The starting design is a 123-residue nanobody that lies against a bacterial CN hydrolase domain-containing protein, touching it mostly through the CDR3 loop. Every structure and binding verdict here is a prediction from a modeled interface, not a measurement.

Target sequence: MKGLNVSYTSFSIAAPGRAYDGVTVGSDKWNELLGQQMAILEAAGAEQIVSGYAAAIGKFVNVNKYDSVEKSETVIAQLAASQLIEVEASGPFIEFERWFELIG

Starting nanobody: ELQLVESGGGLVQAGGSLTVSCAASGFTFSSYAMGWSRQAPGKERELVAMILTSGTTNYADTVEGRFTISRDNAKNTLYLQMNSLKPEDTAMYYCVAVDANFGWFGFGPYFYWGQGTQVTVSG

In silico complex, binder last:
Amino acid sequence: MKGLNVSYTSFSIAAPGRAYDGVTVGSDKWNELLGQQMAILEAAGAEQIVSGYAAAIGKFVNVNKYDSVEKSETVIAQLAASQLIEVEASGPFIEFERWFELIG
Amino acid sequence: ELQLVESGGGLVQAGGSLTVSCAASGFTFSSYAMGWSRQAPGKERELVAMILTSGTTNYADTVEGRFTISRDNAKNTLYLQMNSLKPEDTAMYYCVAVDANFGWFGFGPYFYWGQGTQVTVSG
Repeated sequence: MKGLNVSYTSFSIAAPGRAYDGVTVGSDKWNELLGQQMAILEAAGAEQIVSGYAAAIGKFVNVNKYDSVEKSETVIAQLAASQLIEVEASGPFIEFERWFELIG
Repeated sequence: ELQLVESGGGLVQAGGSLTVSCAASGFTFSSYAMGWSRQAPGKERELVAMILTSGTTNYADTVEGRFTISRDNAKNTLYLQMNSLKPEDTAMYYCVAVDANFGWFGFGPYFYWGQGTQVTVSG
């Protein structure tokens, strides 16, 4: 799609995968695992929009932008297969301007 | 590129004082939470002090009251004043930088470290 910039914004709820069992925040192992996550996201060209803890629902949430849905799916699959995350939910994040176009 | 260079380590007698410092470059220093970790031989790395972008400080119980962290945003420099040093404070001390607005998949931030400066407390 070289003549058309199609992007995909992903909303995900994920927990630390089993690779994090027994790992202390800020330890060498913590950084090794996060470094692997960063490498996977960087290889897919992910643009972090927001990442954090959604206290109202008690879950970690992530909003990332990609050049395609396939890039987002690849990231999720690779992170899960490496036991770095356990995916609870993942799907499109629809920005309000886009939402207006869809209802309209 | 992010660089953290520690200095000021050395040999000191128990009960003495020492200041270590960290020169930072390659990032907007004032936008990062900064800190010090340490690692003694055969031990896990331990965060001993943090100073947030707000200026709020936090200390490990083992050093609270004896260590003081501070930062000079104009000089891109982080400091750790260590007083009443004990032999158990002997460790490699690492400058730590954390982008408070950065986390991959919401689990918390990646911790950037320098090469460290050795502090040895004898007696």

Numbering runs sequentially along each chain, not by an antibody scheme. In CDR3, Trp104 rests on the target's helical Met38 and Leu41, Phe105 sits among target residues including Leu41, Leu79 and Ile85, and Phe107 reaches the target's Pro16 and Tyr20. Binder Tyr110 and Phe111 cover the area around target Trp30 and Asn31, while framework Arg45 forms a salt bridge with target Asp28.

What is the expected affinity change for the Ala100Tyr/Phe107Pro variant?

Prediction: A large increase. In CDR3, proline 107 keeps the contacts with target Pro16 and Tyr20 and trades Ala15 and Ile85 for Trp30. Framework Glu44 gains hydrogen bonds to target Thr24 and Ser27, while position 100 has no steady target contact before or after. Proline may stiffen the loop in a useful shape, though the two substitutions cannot be credited separately. Both carry forward as the current lead.

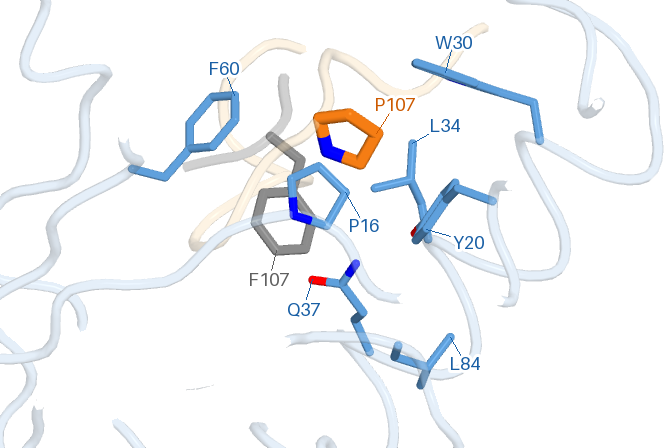
Phe107Pro, with the old side chain in gray, the new one in orange, and target residues including Pro16, Tyr20 and Trp30 in blue. Throughout, dashed lines are the polar contacts of just the one model drawn; the discussion ignores those that don't recur across predictions.

Would Pro107Met/Gly108Val help or hurt the interaction with the target?

Prediction: Hurt, badly. Methionine gives up proline's hold on target Pro16, Tyr20 and Trp30, and valine presses on target Leu34, which glycine only grazed. Framework Glu44 also lets go of target Ser27. Replacing a rigid residue and a flexible one together probably reshapes this turn.

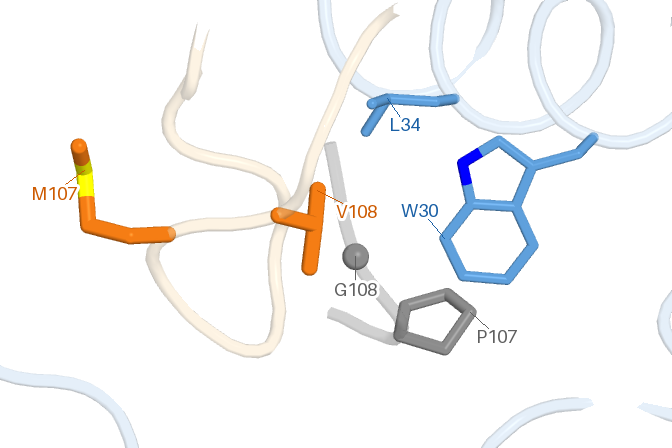
Pro107Met/Gly108Val near target Trp30 and Leu34, with the old binder laid onto the new pose.

How does Phe105Tyr/Gly108Ala rate: helps, hurts, or neutral?

Prediction: It hurts. Tyrosine keeps phenylalanine's packing and adds a hydrogen bond to target Asn64, while alanine just brushes target Trp30. Binder Trp104 loses its own contact with Asn64. Burying a hydroxyl may cost more than the bond repays, or the loop may need glycine at 108.

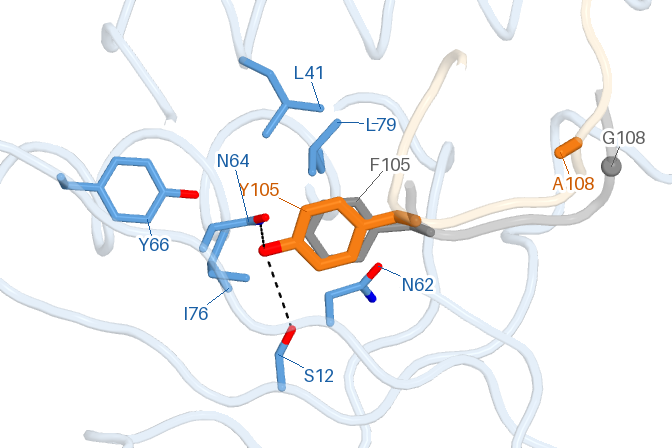
Phe105Tyr/Gly108Ala, with target residues including Leu41, Asn62 and Asn64.

Would the Gly106Met variant bind the target more weakly than the current lead, or more strongly?

Prediction: Much more weakly, most likely. Methionine reaches target Pro16, Tyr20, Trp30 and Leu34, but glycine's backbone hydrogen bond to target Gln37 disappears. Framework Leu47 also leaves target Val25 and Gly26. A side chain here seems to change how the nanobody sits, at a cost the added packing cannot cover.

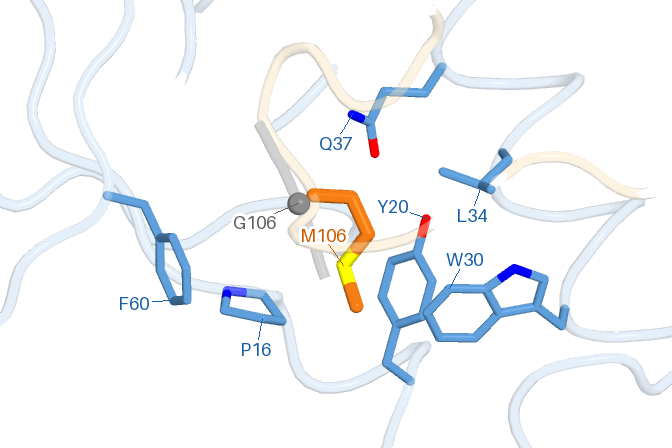
Gly106Met among target Pro16, Tyr20, Trp30, Leu34 and Gln37.

If the current lead acquires Phe105Gln, which direction would binding move?

Prediction: Downward, most likely. Glutamine still touches target Leu41 and Leu79 and makes a hydrogen bond to Asn62, but it loses Ile76 and Ile85. This largely greasy patch of the target probably suits a phenyl ring better than a polar amide.

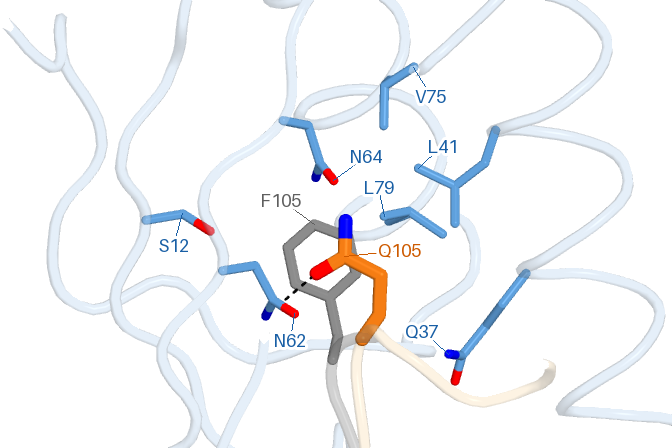
Phe105Gln beside target Leu41, Asn62 and Leu79.

What affinity change should we expect from Gly108Asp?

Prediction: A large decrease. Glycine only skims target Trp30 and Leu34, whereas aspartate puts a charge against that leucine. Framework Glu44 loses its hydrogen bonds to target Thr24 and Ser27. Charge may contribute, but variants carrying valine or alanine here also fall behind, which suggests a need for glycine's small size or backbone freedom.

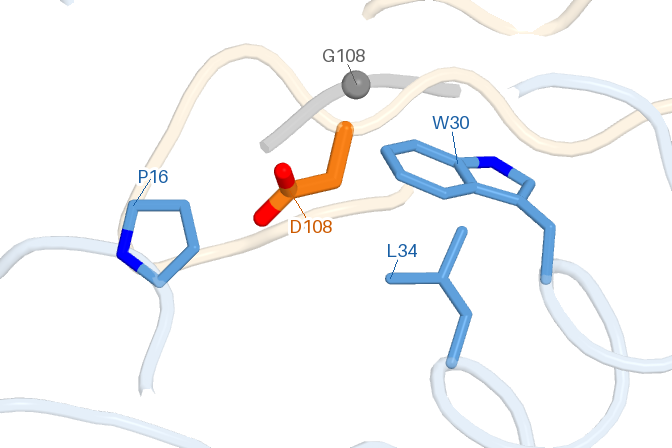
Gly108Asp with target Pro16, Trp30 and Leu34.

Would Phe105Leu/Gly106Ala help or hurt the interaction?

Prediction: Hurt, by a lot. Leucine picks up target Ala14 but no longer reaches Leu41, Ile76 or Leu79. Alanine makes only glancing contact and lacks glycine's backbone bond to target Gln37. Both substitutions look conservative on paper, yet either could be responsible.

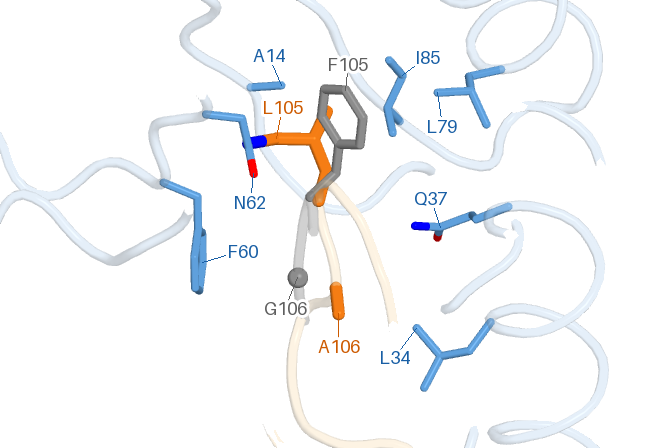
Phe105Leu/Gly106Ala, with target residues including Ala14, Gln37, Asn62 and Ile85.

Is Trp104Thr/Gly106Phe helpful, harmful, or neutral?

Prediction: Harmful. In the current lead, Trp104 spreads from the target's helical Met38 and Leu41 to strand residues Glu47, Gln48 and Asn64. Threonine instead leans on target Leu34 and Gln37, with backbone bonds to Gln48 and Ser51. Phenylalanine at 106 finds target Pro16, Tyr20 and Phe60 but loses glycine's bond to Gln37. The new contacts apparently fall short of replacing the old.

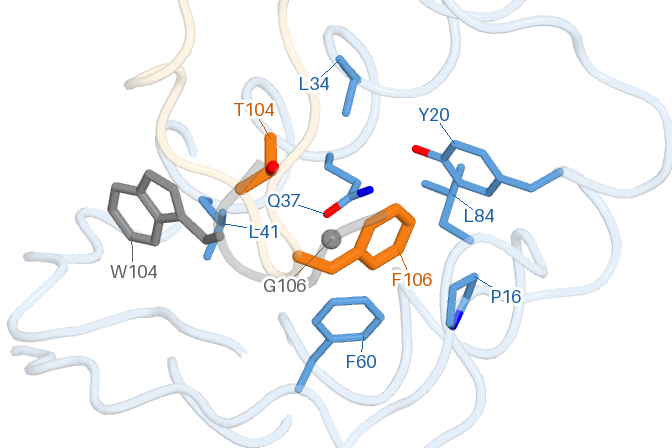
Trp104Thr/Gly106Phe near target Pro16, Tyr20, Leu34, Gln37 and Phe60.

Would Trp104Val make a weaker binder than the current lead, or a stronger one?

Prediction: Weaker, most likely. Valine stays on the target helix at Met38 and Leu41 and keeps the backbone bond to Ser51, but drops Ala46, Glu47, Gln48 and Asn64. With no other substitution involved, the loss suggests that tryptophan's particular fit across helix and strands matters.

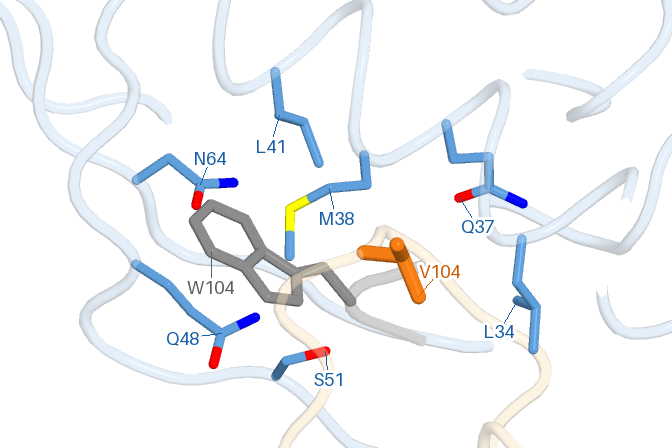
Trp104Val with target Met38, Leu41, Gln48, Ser51 and Asn64.

Suppose the current lead takes on Gly108Glu/Tyr110Val: which way would binding move?

Prediction: Sharply downward, most likely. Before the change, binder Tyr110 lies against target Asn31 and Leu34, with Gly108 close by. The variant cannot be placed reliably on the target, so its contacts offer no explanation, though the result agrees with the other replacements of Gly108.

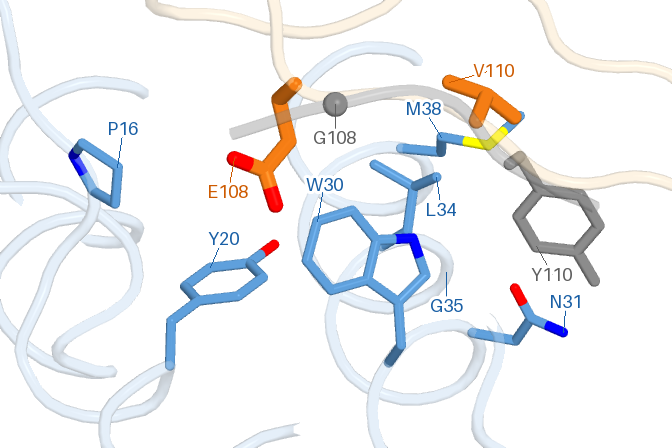
Gly108Glu/Tyr110Val, with target residues including Trp30, Asn31 and Leu34.

What is the expected affinity change for Trp104Thr/Pro107Phe?

Prediction: A decrease. Threonine touches only target Leu34, giving up tryptophan's broad footprint. Phenylalanine, the starting residue at 107, regains target Ala15 and Ile85 but leaves Trp30, and framework Glu44 loses its bonds to target Thr24 and Ser27. Lost packing at 104 and a looser turn are both plausible causes.

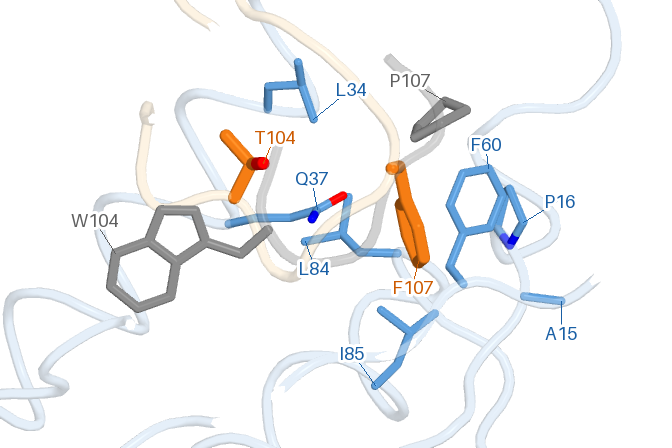
Trp104Thr/Pro107Phe near target Ala15, Pro16, Leu34 and Ile85.

Would Gly103Tyr/Pro107Glu help or hurt binding to the target?

Prediction: Hurt, severely. Tyrosine makes a backbone hydrogen bond to target Gln48, where glycine merely grazed Leu34. Glutamate bonds to target Gln37 but loses proline's contact with Trp30, and framework Leu47 slips off target Val25 and Gly26. The new bonds may not make up for an altered loop and a charge in mostly nonpolar surroundings.

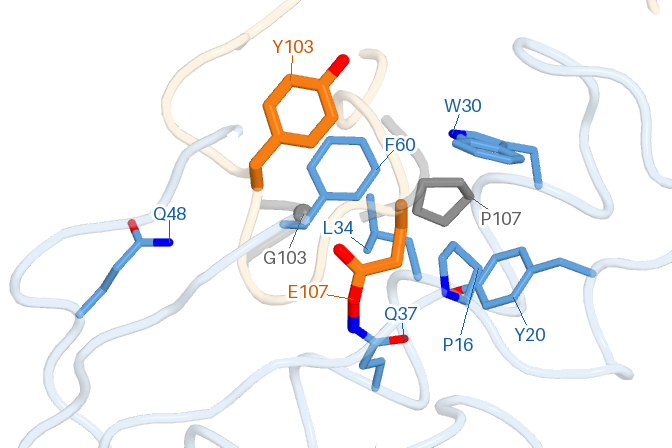
Gly103Tyr/Pro107Glu with target Pro16, Tyr20, Gln37 and Gln48.

How would you rate Trp104Phe/Pro107Phe: helps, hurts, or neutral?

Prediction: It hurts a great deal. Phenylalanine at 104 keeps most of tryptophan's partners but loses target Ala46 and the backbone bond to Ser51. Position 107 again leaves target Trp30, and framework Glu44 again loses its hydrogen bonds. The drop is larger than with Trp104Thr/Pro107Phe, which the contacts do not readily explain, so an aromatic ring at 104 is no guarantee.

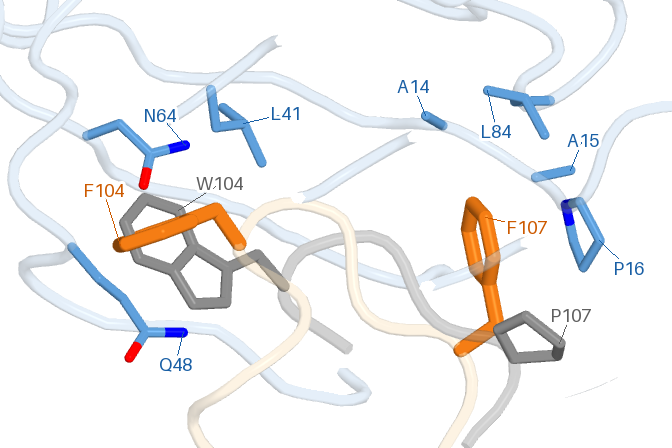
Trp104Phe/Pro107Phe among target Ala15, Pro16, Leu41, Gln48 and Asn64.

Would the Gly103Tyr/Phe111Tyr variant bind more weakly than the current lead, or more strongly?

Prediction: Far more weakly, most likely. Tyrosine at 111 reproduces phenylalanine's packing on target Val25, Gly26 and Trp30 and its backbone bond to Asn31. Tyrosine at 103 settles on target Gln48, while framework contacts with target Val25 and Ser27 are lost. Both variants containing Gly103Tyr fare poorly, making it a suspect, but neither tests it alone.

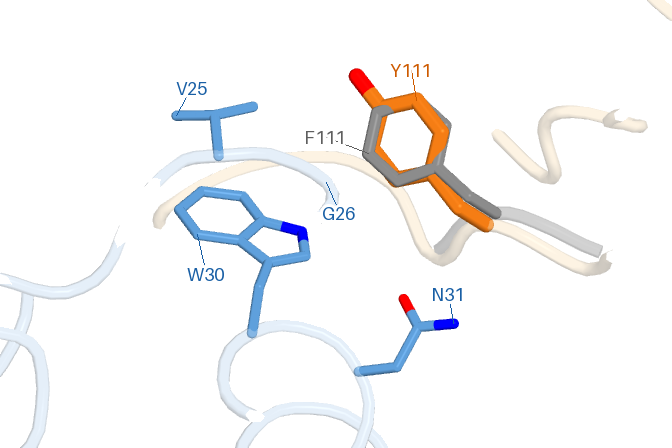
Phe111Tyr beside target Val25, Gly26, Trp30 and Asn31.

If Pro107Trp/Gly108Ile is added to the current lead, where would binding go?

Prediction: Steeply downward, most likely. Two bulky residues replace the compact pair beside target Pro16, Tyr20 and Trp30. No trustworthy bound arrangement emerges, so crowding of the turn is only a guess.

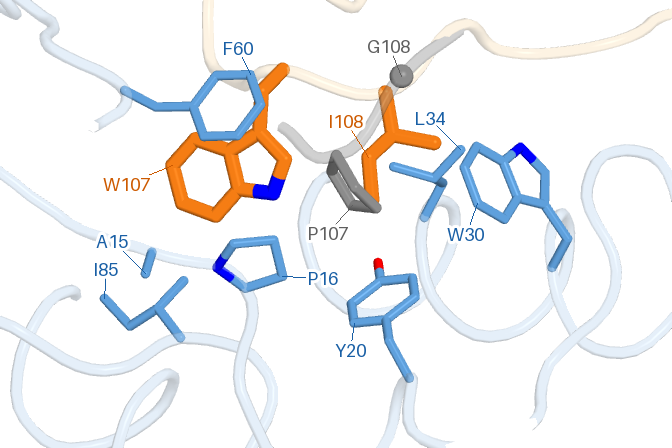
Pro107Trp/Gly108Ile laid onto the earlier design's pose, near target Pro16, Tyr20, Trp30 and Leu34.

What affinity change is expected for the Asn58Asp variant?

Prediction: An increase. This CDR2 position has no steady target contact as either residue, and elsewhere framework Glu44 loses its hydrogen bond to target Thr24. The contacts do not explain the gain, although the added negative charge could act at a distance. The substitution carries forward.

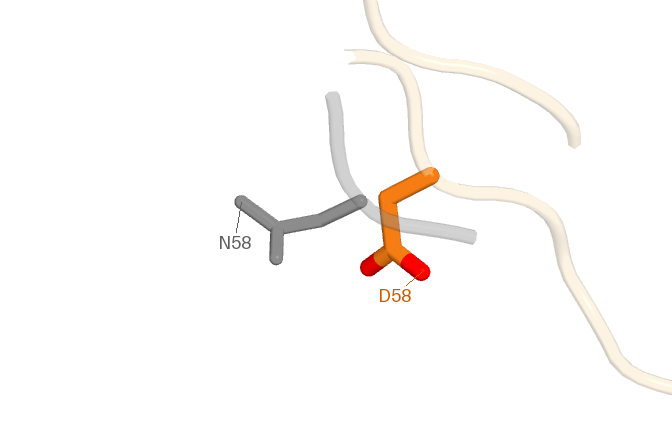
Asn58Asp, with no target residue close enough to be drawn.

The best design overall is therefore Asn58Asp/Ala100Tyr/Phe107Pro, predicted to bind far better than the start and with a confidently modeled interface.

Final nanobody: ELQLVESGGGLVQAGGSLTVSCAASGFTFSSYAMGWSRQAPGKERELVAMILTSGTTDYADTVEGRFTISRDNAKNTLYLQMNSLKPEDTAMYYCVAVDYNFGWFGPGPYFYWGQGTQVTVSG

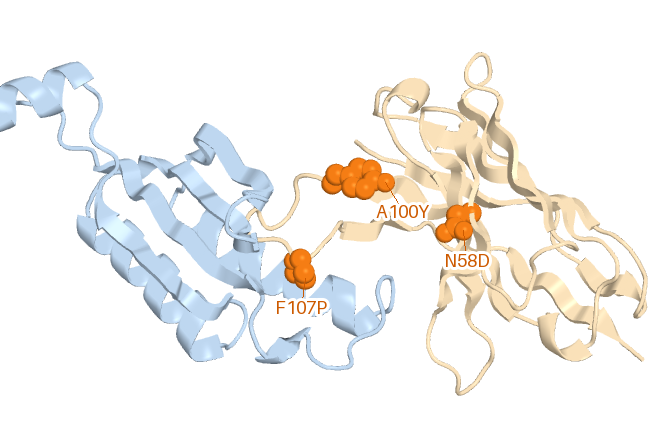
The whole final complex, with the target in pale blue, the binder in pale orange and the side chains that differ from the start as orange spheres.

The predictions favor a binder whose CDR3 carries two aromatic anchors followed by a compact turn. Position 104 does best as tryptophan, spanning target Met38, Leu41 and the nearby strands. Position 105 does best as phenylalanine, against target Leu41, Leu79 and Ile85. The favored turn is Gly106, Pro107 and Gly108, which offers a backbone bond to target Gln37 and sets the proline against target Pro16, Tyr20 and Trp30.

Around that core, the favored design keeps Tyr110 and Phe111 by the target's Asn31 and the salt bridge from framework Arg45 to target Asp28, though none is tested alone. Away from direct contact, binder Asp58 is a predicted gain, while the contribution of Tyr100 cannot be separated from that of Pro107.

The predictions argue against side chains at binder positions 106 and 108, smaller or more polar anchors, and, less certainly, bulk at 103. They also give reason to distrust a new hydrogen bond or extra packing in CDR3 when the framework loses its grip on the target's Thr24 to Ser27 loop in exchange.